# Side-chain swaps in a minibinder against a Persicobacter protein

The target was the polymerase nucleotidyl transferase domain-containing protein from Persicobacter.

Target sequence: MEVRDLDLSAKDLGILQSILNQYFPDAQAWAYGSRVTGKARPGSDLDVVVLVPRASPAFYEMREALVESDISVRVDLFVWGEIPGQFQEQIKEAFFILQ

Starting binder sequence: HLTPAEQRQKERGEAYFIIRKLLKLVRDKGDDAEPKLRALFRRYAKTGEALAERMVELARNPDAPDEAAFEVVRGWEAAADKVDLGEVYKEMIQ

Predicted complex (target, then binder):
């Protein structure tokens, strides 16, 4: 189920969405996990998935771009097709559409 | 259908995902999680305790990069007896 709220600053959301659009302009990406379910602590990672079947050079370049950016949270980045089905079903229960 | 190489990449990616989830559980649960992880890894594979010990070391190191978990994935992949990572995770969250 898509949710309306993400526990993330507007600044960090803007940085993340800009980088997502640069590297994956044609793919959806979701935030999930504690920052979506309301269970985040201040130091919680931001869980992000790109809805593609496999990691690619662009995926690894995006990971590096996030590390080099001014984003103030640690981003835990995965691709959909490499997430086990059990976890895919959990993610579908609560996610925020990033793009 | 996936090629054999694509299937191996998918399997490694799935293992990496679960190992990252387990590391997060160990970090979050502290001292109670470490012995449980070791016991569960040992239960599913004779050499699994060594792999769990490496995971505990990573969980205790706040400076470890996320990619350090690939070392654990390679060890898991190379092992003759494979820890059932999905079942370990299910038991860890109980």
């Amino acid at each position: 189920m898509e949710v309306r709220d993400l526990d993330l600053s507007a600044k960090d959301l803007g940085i993340l969405q800009s980088i997502l659009n640069q590297y994956f302009p044609d793919a959806q990406a979701w935030a999930y996990g504690s920052r979506v379910t309301g269970k985040a602590r201040p130091g919680s990672d931001l869980d992000v998935v790109v809805l593609v079947p496999r990691a690619s050079p662009a995926f690894y370049e995006m990971r590096e771009a996030l590390v080099e950016s001014d984003i103030s949270v640690r981003v835990d980045l995965f691709v959909w097709g490499e997430i086990p089905g059990q976890f895919q079903e959990q993610i579908k229960e609560a996610f925020f559409i990033l793009q | 259908h996936l090629t054999p190489a694509e299937q191996r990449q998918k399997e490694r990616g799935e293992a990496y995902f679960i190992i990252r989830k387990l590391l997060k559980l160990v970090r979050d649960k502290g001292d109670d999680a470490e012995p449980k992880l070791r016991a569960l890894f040992r239960r599913y594979a004779k050499t699994g305790e060594a792999l769990a010990e490496r995971m505990v070391e990573l969980a205790r190191n706040p400076d470890a990069p996320d990619e350090a978990a690939f070392e654990v994935v390679r060890g898991w992949e190379a092992a003759a007896d494979k820890v059932d990572l999905g079942e370990v995770y299910k038991e860890m969250i109980q």

All structures and outcomes here were computed, not measured in an assay.

## The binder's amino terminus and first helix

When Gln9Leu was applied to the starting binder, the first parent, predicted binding went down sharply. Gln9, in helix 1, had hydrogen-bonded to target Glu82 and the backbone of target Ala55. The leucine side chain could form neither bond and found no steady partner. Nearby binder residues Glu6 and Lys10 also lost contacts, suggesting that a nonpolar group here loosened this end of the helix.

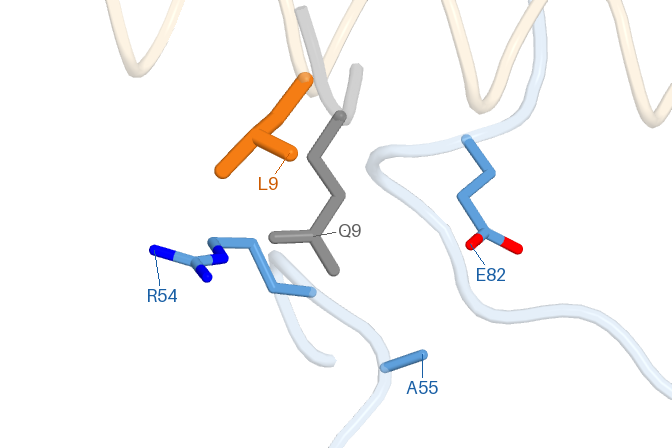
Gln9Leu beside target Arg54, Ala55 and Glu82, with the old side chain gray, the new one orange and target residues blue. These views use one predicted model apiece and draw its polar contacts as dashes; some don't hold up in repeat predictions, and the text doesn't count them.

The binder with His1Gln + Leu2Glu was a predicted hit comparable to the parent. In the amino-terminal loop, position 1 had no lasting contact before or after, while Glu2 turned leucine's glancing touch on target Arg54 into a salt bridge. An ion pair on a presumably mobile tail seemed to be worth little, and neither swap was kept.

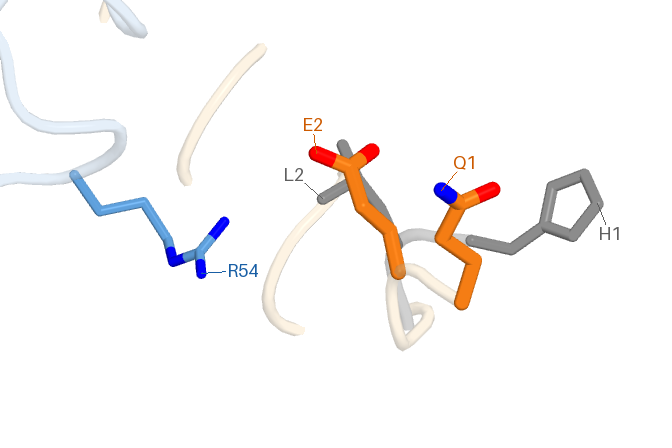
His1Gln + Leu2Glu, shown with target Arg54.

The Phe17Met mutant was expected to bind far less avidly than the parent. From helix 1, Phe17 had rested against target Phe78, Ile83, Pro84 and Phe87. The mutant could not be placed reliably on the target, so its contacts were unknown. Methionine is also hydrophobic, but its flexible chain probably substituted poorly for a flat, rigid ring.

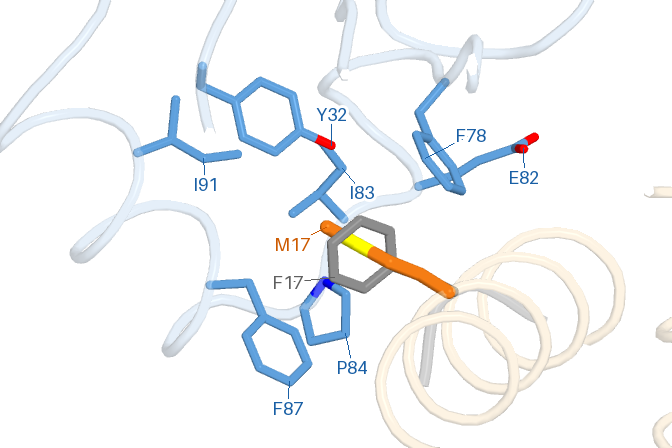
Phe17Met among target residues including Phe78, Ile83, Pro84 and Phe87.

## Behind the contact face

Predicted binding of the target improved after Ala15Thr + Trp76Phe, and this mutant became the parent. Neither position 15 in helix 1 nor position 76 in helix 3 touched the target steadily, before or after. The contacts did not explain the gain, and neither swap could be credited alone.

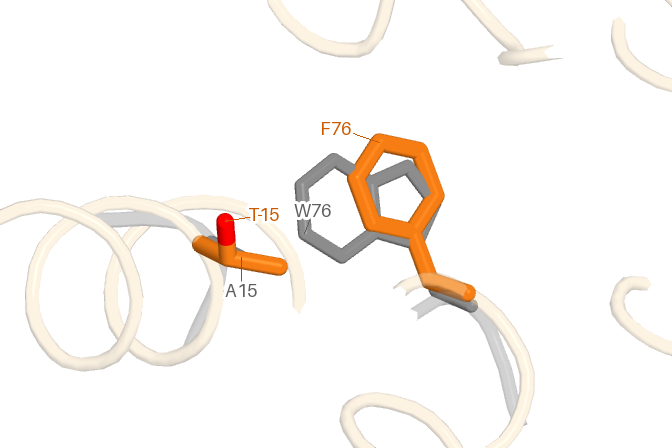
Ala15Thr + Trp76Phe, with no target residue near enough to draw.

For binding to the target, Leu37Glu was predicted to be beneficial, and it was carried forward. This helix 2 position made no steady target contact with either side chain, yet the interface changed elsewhere. Binder Arg20 and Arg27 gained salt bridges to target Asp45, and binder Asp28 settled against target Arg41, while binder Glu6 and Gln9 released target Arg54. The swap may have acted indirectly, by changing how helix 1 lay on the target.

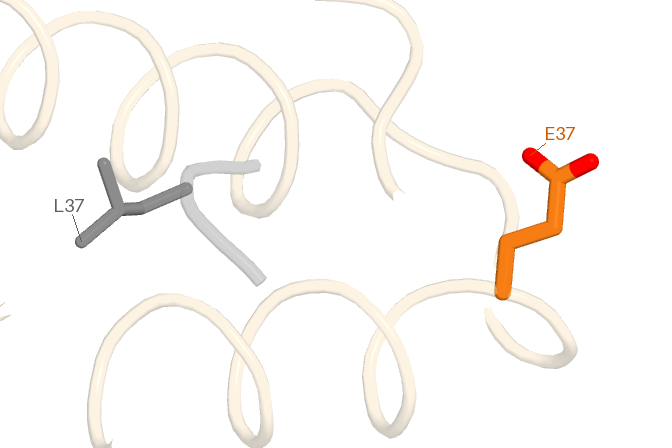
Leu37Glu, with the old binder laid onto the new pose and no target residue near enough to draw.

## The hydrophobic patch and the aspartate cluster

With Phe17Trp + Glu49Gln, the modelled binder held the target much less firmly. Trp17 kept all four partners of phenylalanine and also reached target Tyr32, whereas Gln49 in helix 2 gave up a salt bridge to target Arg74. Neighbors rearranged too: binder Lys21 left target Phe87 for Asp47 and Asp76, and binder Tyr16 lost its hydrogen bond to target Arg63. The bulkier ring, the missing charge or both could have been responsible.

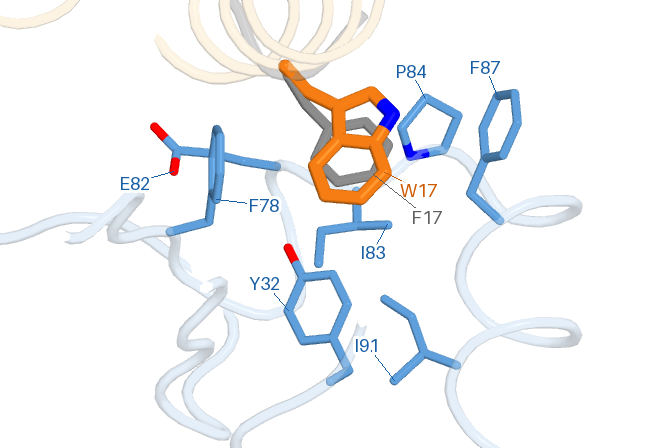
Phe17Trp with target residues including Tyr32, Phe78, Ile83, Pro84 and Phe87.

When Lys24Tyr + Glu91Gln was applied, computed binding fell steeply. Lys24 in helix 1 had formed salt bridges with target Asp45, Asp47 and Asp76, but tyrosine only grazed target Ser34. Position 91 in helix 4 lost merely a faint contact with target Gln86. Removing a positive charge from the acidic cluster was therefore the likelier cause, although the swaps were not separated.

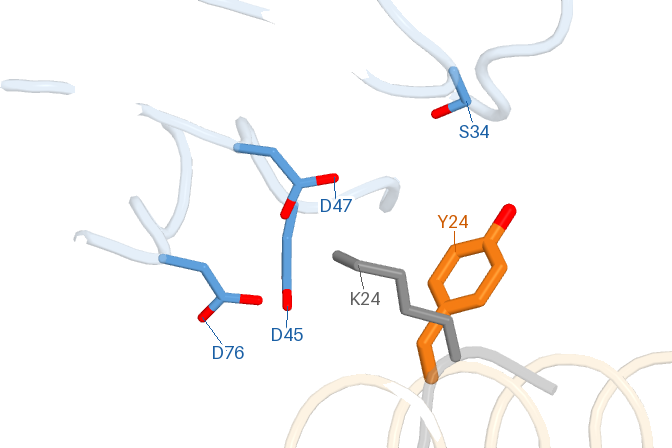
Lys24Tyr with target Ser34, Asp45, Asp47 and Asp76.

The binder with Arg20His + Lys21Phe was a far weaker predicted hit than the parent. Arg20 in helix 1 had paired with target Asp45 and Asp76 while lying against target Phe78. Histidine, shorter and mostly uncharged, still touched Phe78 and hydrogen-bonded to Asp76, but formed neither salt bridge. Phe21 preserved lysine's contact with target Phe87. Binder Lys24 also lost its bridge to target Asp45, so poorer charge pairing was a plausible explanation.

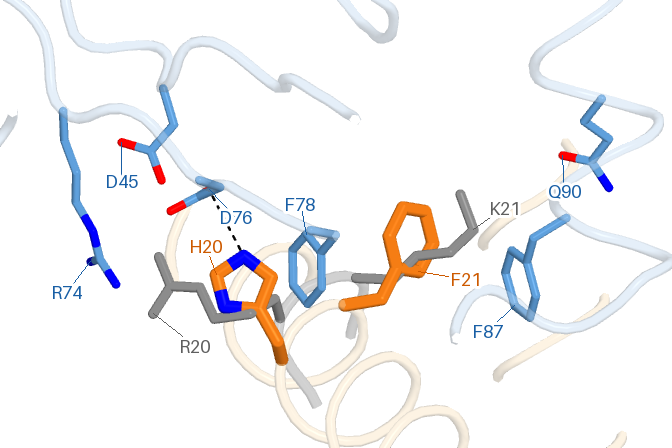
Arg20His + Lys21Phe with target residues including Asp45, Asp76, Phe78 and Phe87.

## The target helix around Tyr60 and the patch around Pro84

The Val56Phe + Ile93Thr mutant was expected to bind more avidly than the parent, and it became the new parent. Val56 in helix 2 had reached only target Arg63, whereas phenylalanine also lay against target Phe59 and Tyr60. Position 93 in helix 4 had no steady contact in either form. Elsewhere, binder Gln9 gained a hydrogen bond to target Glu82, and binder Glu14 met target Ile83. The broader aromatic packing probably helped, though a contribution from Thr93 could not be excluded.

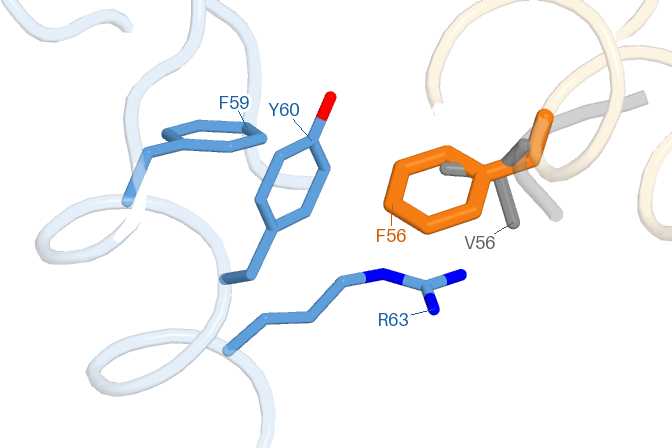
Val56Phe with target Phe59, Tyr60 and Arg63.

Predicted binding deteriorated greatly after Phe17Leu. The parent's ring had lain against target Phe78, Ile83, Pro84 and Phe87, but with leucine no dependable arrangement of the complex emerged. Together with the methionine result, this suggested that hydrophobicity alone was insufficient and that the patch favored the shape of phenylalanine.

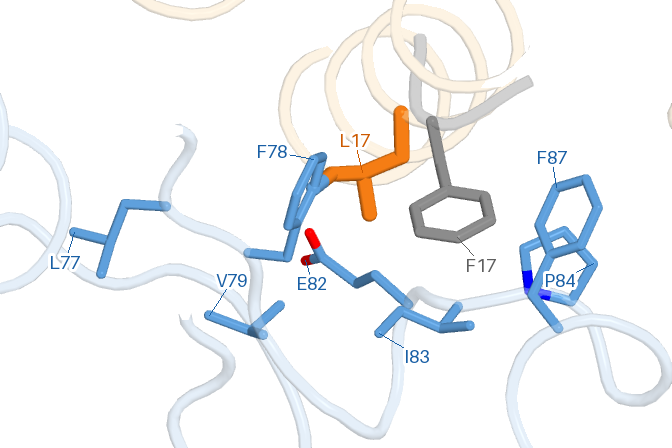
Phe17Leu with target residues including Phe78, Ile83, Pro84 and Phe87.

For binding to the target, Ile18Val + Arg60Phe was predicted to be detrimental. Ile18 in helix 1 had sat against target Pro84, whereas the smaller valine only brushed Pro84 and Phe87. In helix 2, Phe60 retained arginine's contact with target Tyr60 and added Ser56 and Pro57. Looser packing at position 18 or the loss of arginine may have outweighed that extra surface.

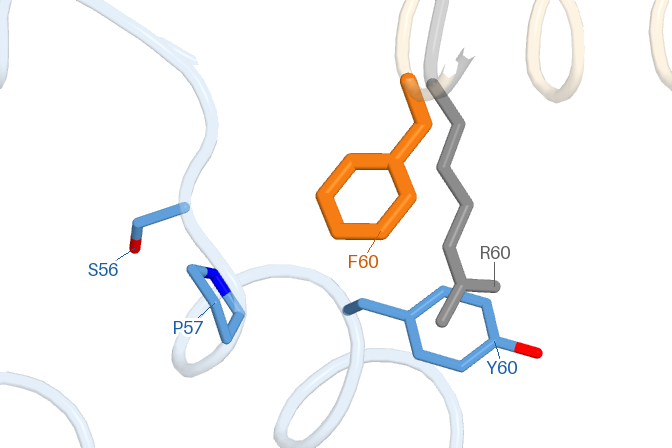
Arg60Phe with target Ser56, Pro57 and Tyr60.

## From the middle of helix 1 toward target Arg41

With Ile18Met + Asp28Tyr, the binder held the target less firmly in the prediction. Met18 touched both target Pro84 and Phe87, but binder Glu14 lost its contact with target Ile83. Farther along helix 1, Tyr28 stayed against target Arg41, replacing aspartate's salt bridge with hydrogen bonds. Either the lost charge or a poorer fit of methionine might have accounted for the decline.

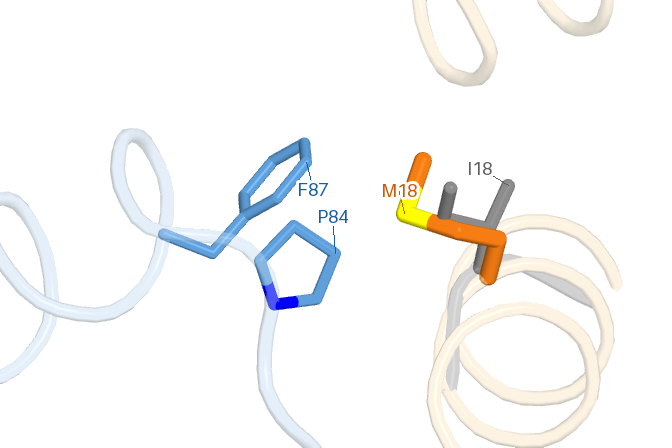
Ile18Met with target Pro84 and Phe87.

When Phe17Lys + Lys21Met was applied, predicted binding dropped markedly. Both original residues had touched target Phe87, and the mutant's position on the target was too uncertain to assign new contacts. Burying a charge in the hydrophobic site of binder Phe17 would be costly, a reading consistent with the earlier swaps there. The effect of Met21 remained unresolved.

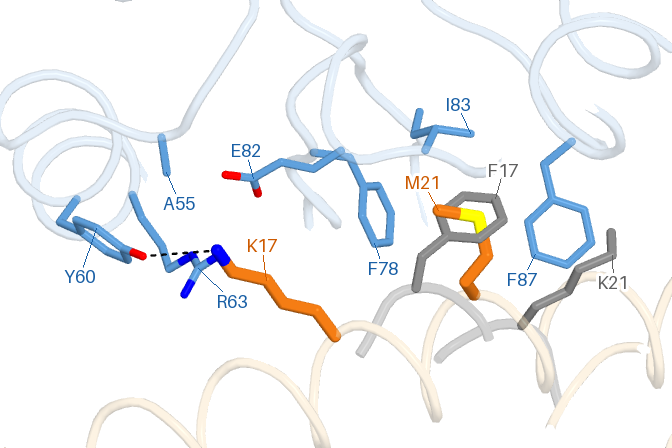
Phe17Lys + Lys21Met with target residues including Phe78, Ile83 and Phe87.

The binder with Asp31Glu was a computed hit on a par with the parent. Asp31, late in helix 1, had scarcely reached target Arg41, while the longer glutamate lay against it and formed a salt bridge. That arginine already paired with binder Asp28, so another acidic partner may have added little. The swap was not retained.

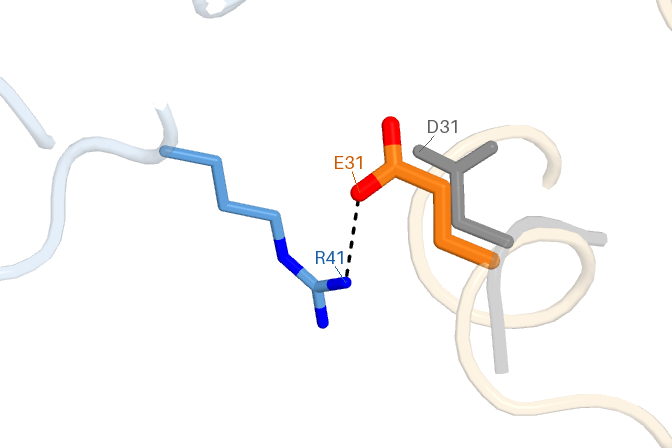
Asp31Glu with target Arg41.

The Val26Ile + Asp28Glu mutant was expected to bind about as well as the parent, which stayed in place. Position 26 in helix 1 had no stable target contact with either residue. Glu28 remained against target Arg41, exchanging the salt bridge for a hydrogen bond involving the backbone. That particular bridge thus appeared dispensable, at least in this pair of swaps, which preserved the negative charge.

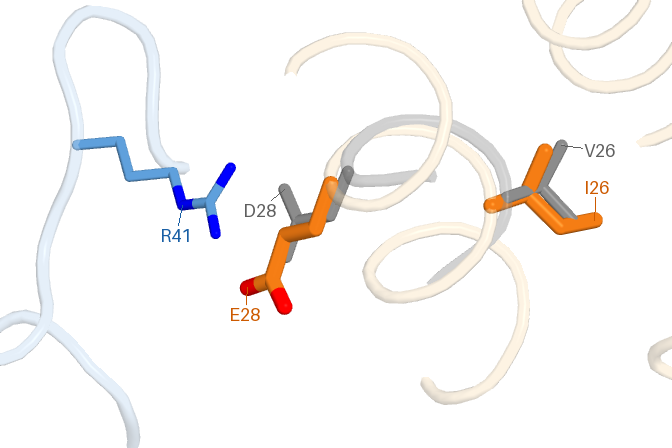
Val26Ile + Asp28Glu, shown with target Arg41.

## The target loops around Arg54 and Glu82

Modelled binding deteriorated severely after Gln9Asp + Glu14Met. The shorter Asp9 lost glutamine's hydrogen bonds to target Ala55 and Glu82 and brought a negative charge near that glutamate. Met14, also in helix 1, still touched target Glu82 and Pro84, but lost the Ile83 contact and the backbone-to-backbone hydrogen bond with Glu82. More distant contacts, from binder Phe56 and Met92, disappeared too. The pair seemed to have disturbed the seating of the binder beyond the swapped sites.

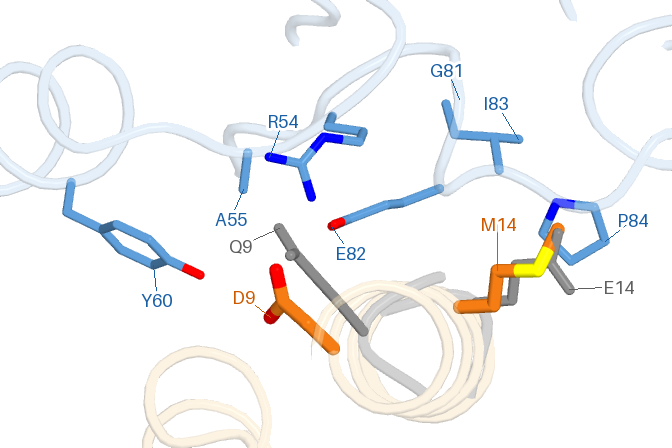
Gln9Asp + Glu14Met with target residues including Ala55, Glu82, Ile83 and Pro84.

For predicted binding, Gln9Arg + Met92Phe was neutral, and it was not carried forward. Arg9 lost glutamine's hydrogen bonds and only skimmed target Tyr60 and Glu82. In helix 4, Phe92 kept methionine's backbone hydrogen bond to target Gln86 and its packing against target Phe87. The hydrogen bonds of Gln9 were therefore not always required. A long, positive side chain may have suited the neighborhood of Glu82 better than leucine or aspartate, or Phe92 may have offset a loss.

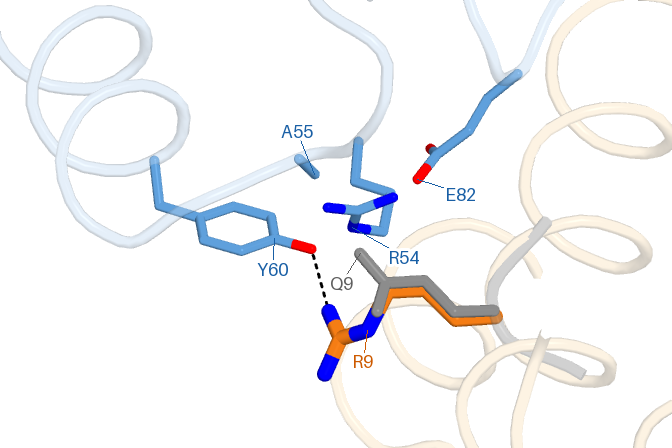
Gln9Arg with target Arg54, Ala55, Tyr60 and Glu82.

With Lys10Tyr, the binder was predicted to hold the target less firmly. Lys10 in helix 1 had only lightly touched target Gly81 and Glu82, whereas tyrosine pressed against Glu82. Binder Gln9 traded its usual hydrogen bonds for one to target Tyr60, and binder Glu14 lost its backbone bond to Glu82. The ring probably crowded this loop, at a cost that new salt bridges to target Arg41 and Arg74 did not repay.

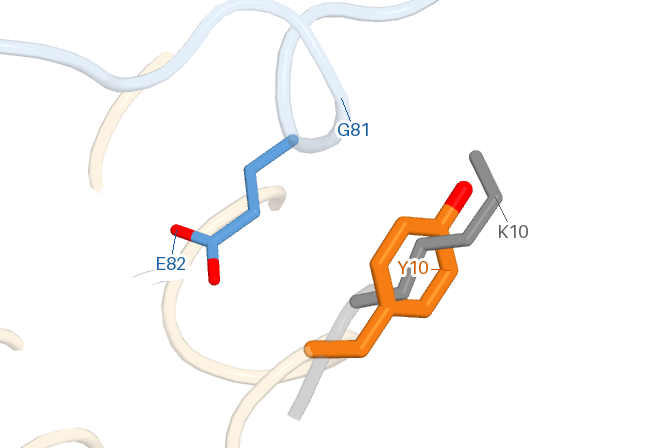
Lys10Tyr with target Gly81 and Glu82.

When Leu2Gln was applied, predicted binding stayed flat, and the parent was retained. Glutamine lost leucine's marginal contact with target Arg54. As with the earlier glutamate, this terminal loop position seemed to matter little.

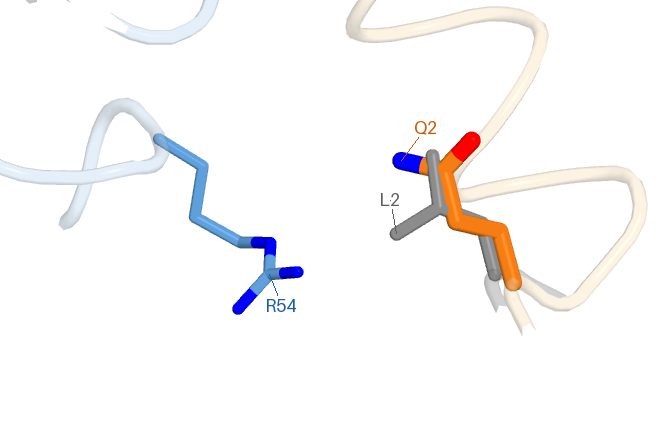
Leu2Gln with target Arg54.

## The whole interface

The best design carried Ala15Thr + Leu37Glu + Val56Phe + Trp76Phe + Ile93Thr. It was predicted to bind far better than the starting binder, and its interface was modelled with confidence.

Final binder sequence: HLTPAEQRQKERGETYFIIRKLLKLVRDKGDDAEPKERALFRRYAKTGEALAERMFELARNPDAPDEAAFEVVRGFEAAADKVDLGEVYKEMTQ

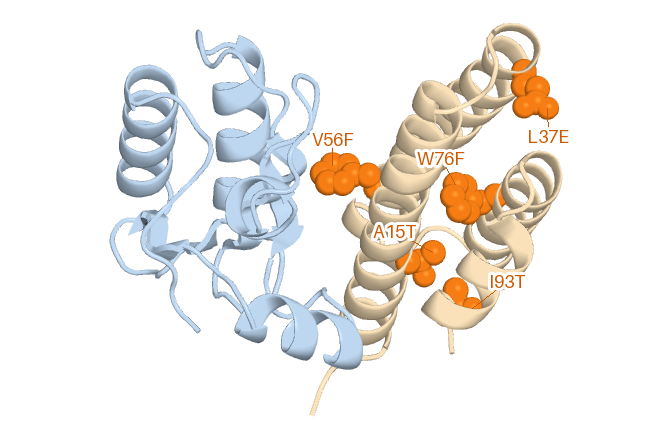
The final complex, with the target pale blue, the binder pale orange and side chains that differ from the start as orange spheres.

The predictions favored an interface built on helix 1, with phenylalanine at binder position 17 against target Phe78, Ile83, Pro84 and Phe87, and isoleucine beside it at 18. They favored long, positive side chains at binder positions 20 and 24, facing the target's cluster of Asp45, Asp47 and Asp76. Near target Glu82, they favored keeping binder Gln9, Lys10 and Glu14, although arginine at 9 was tolerated alongside Phe92.

On binder helix 2, the preferred design placed an aromatic ring at position 56 against target Phe59, Tyr60 and Arg63, retained Arg60, and paired Glu49 and Glu53 with target Arg74 and Arg63, respectively. Either acidic residue served at binder position 28, opposite target Arg41. Swaps away from the contact face also brought predicted gains, most clearly Leu37Glu, which was tested alone.

The predictions disfavored replacing binder Phe17, or placing leucine at 9 or tyrosine at 10. Paired swaps also argued, less directly, against removing the positive charge at 20 or 24. Extra salt bridges at the rim, from binder positions 2 and 31, brought no predicted advantage.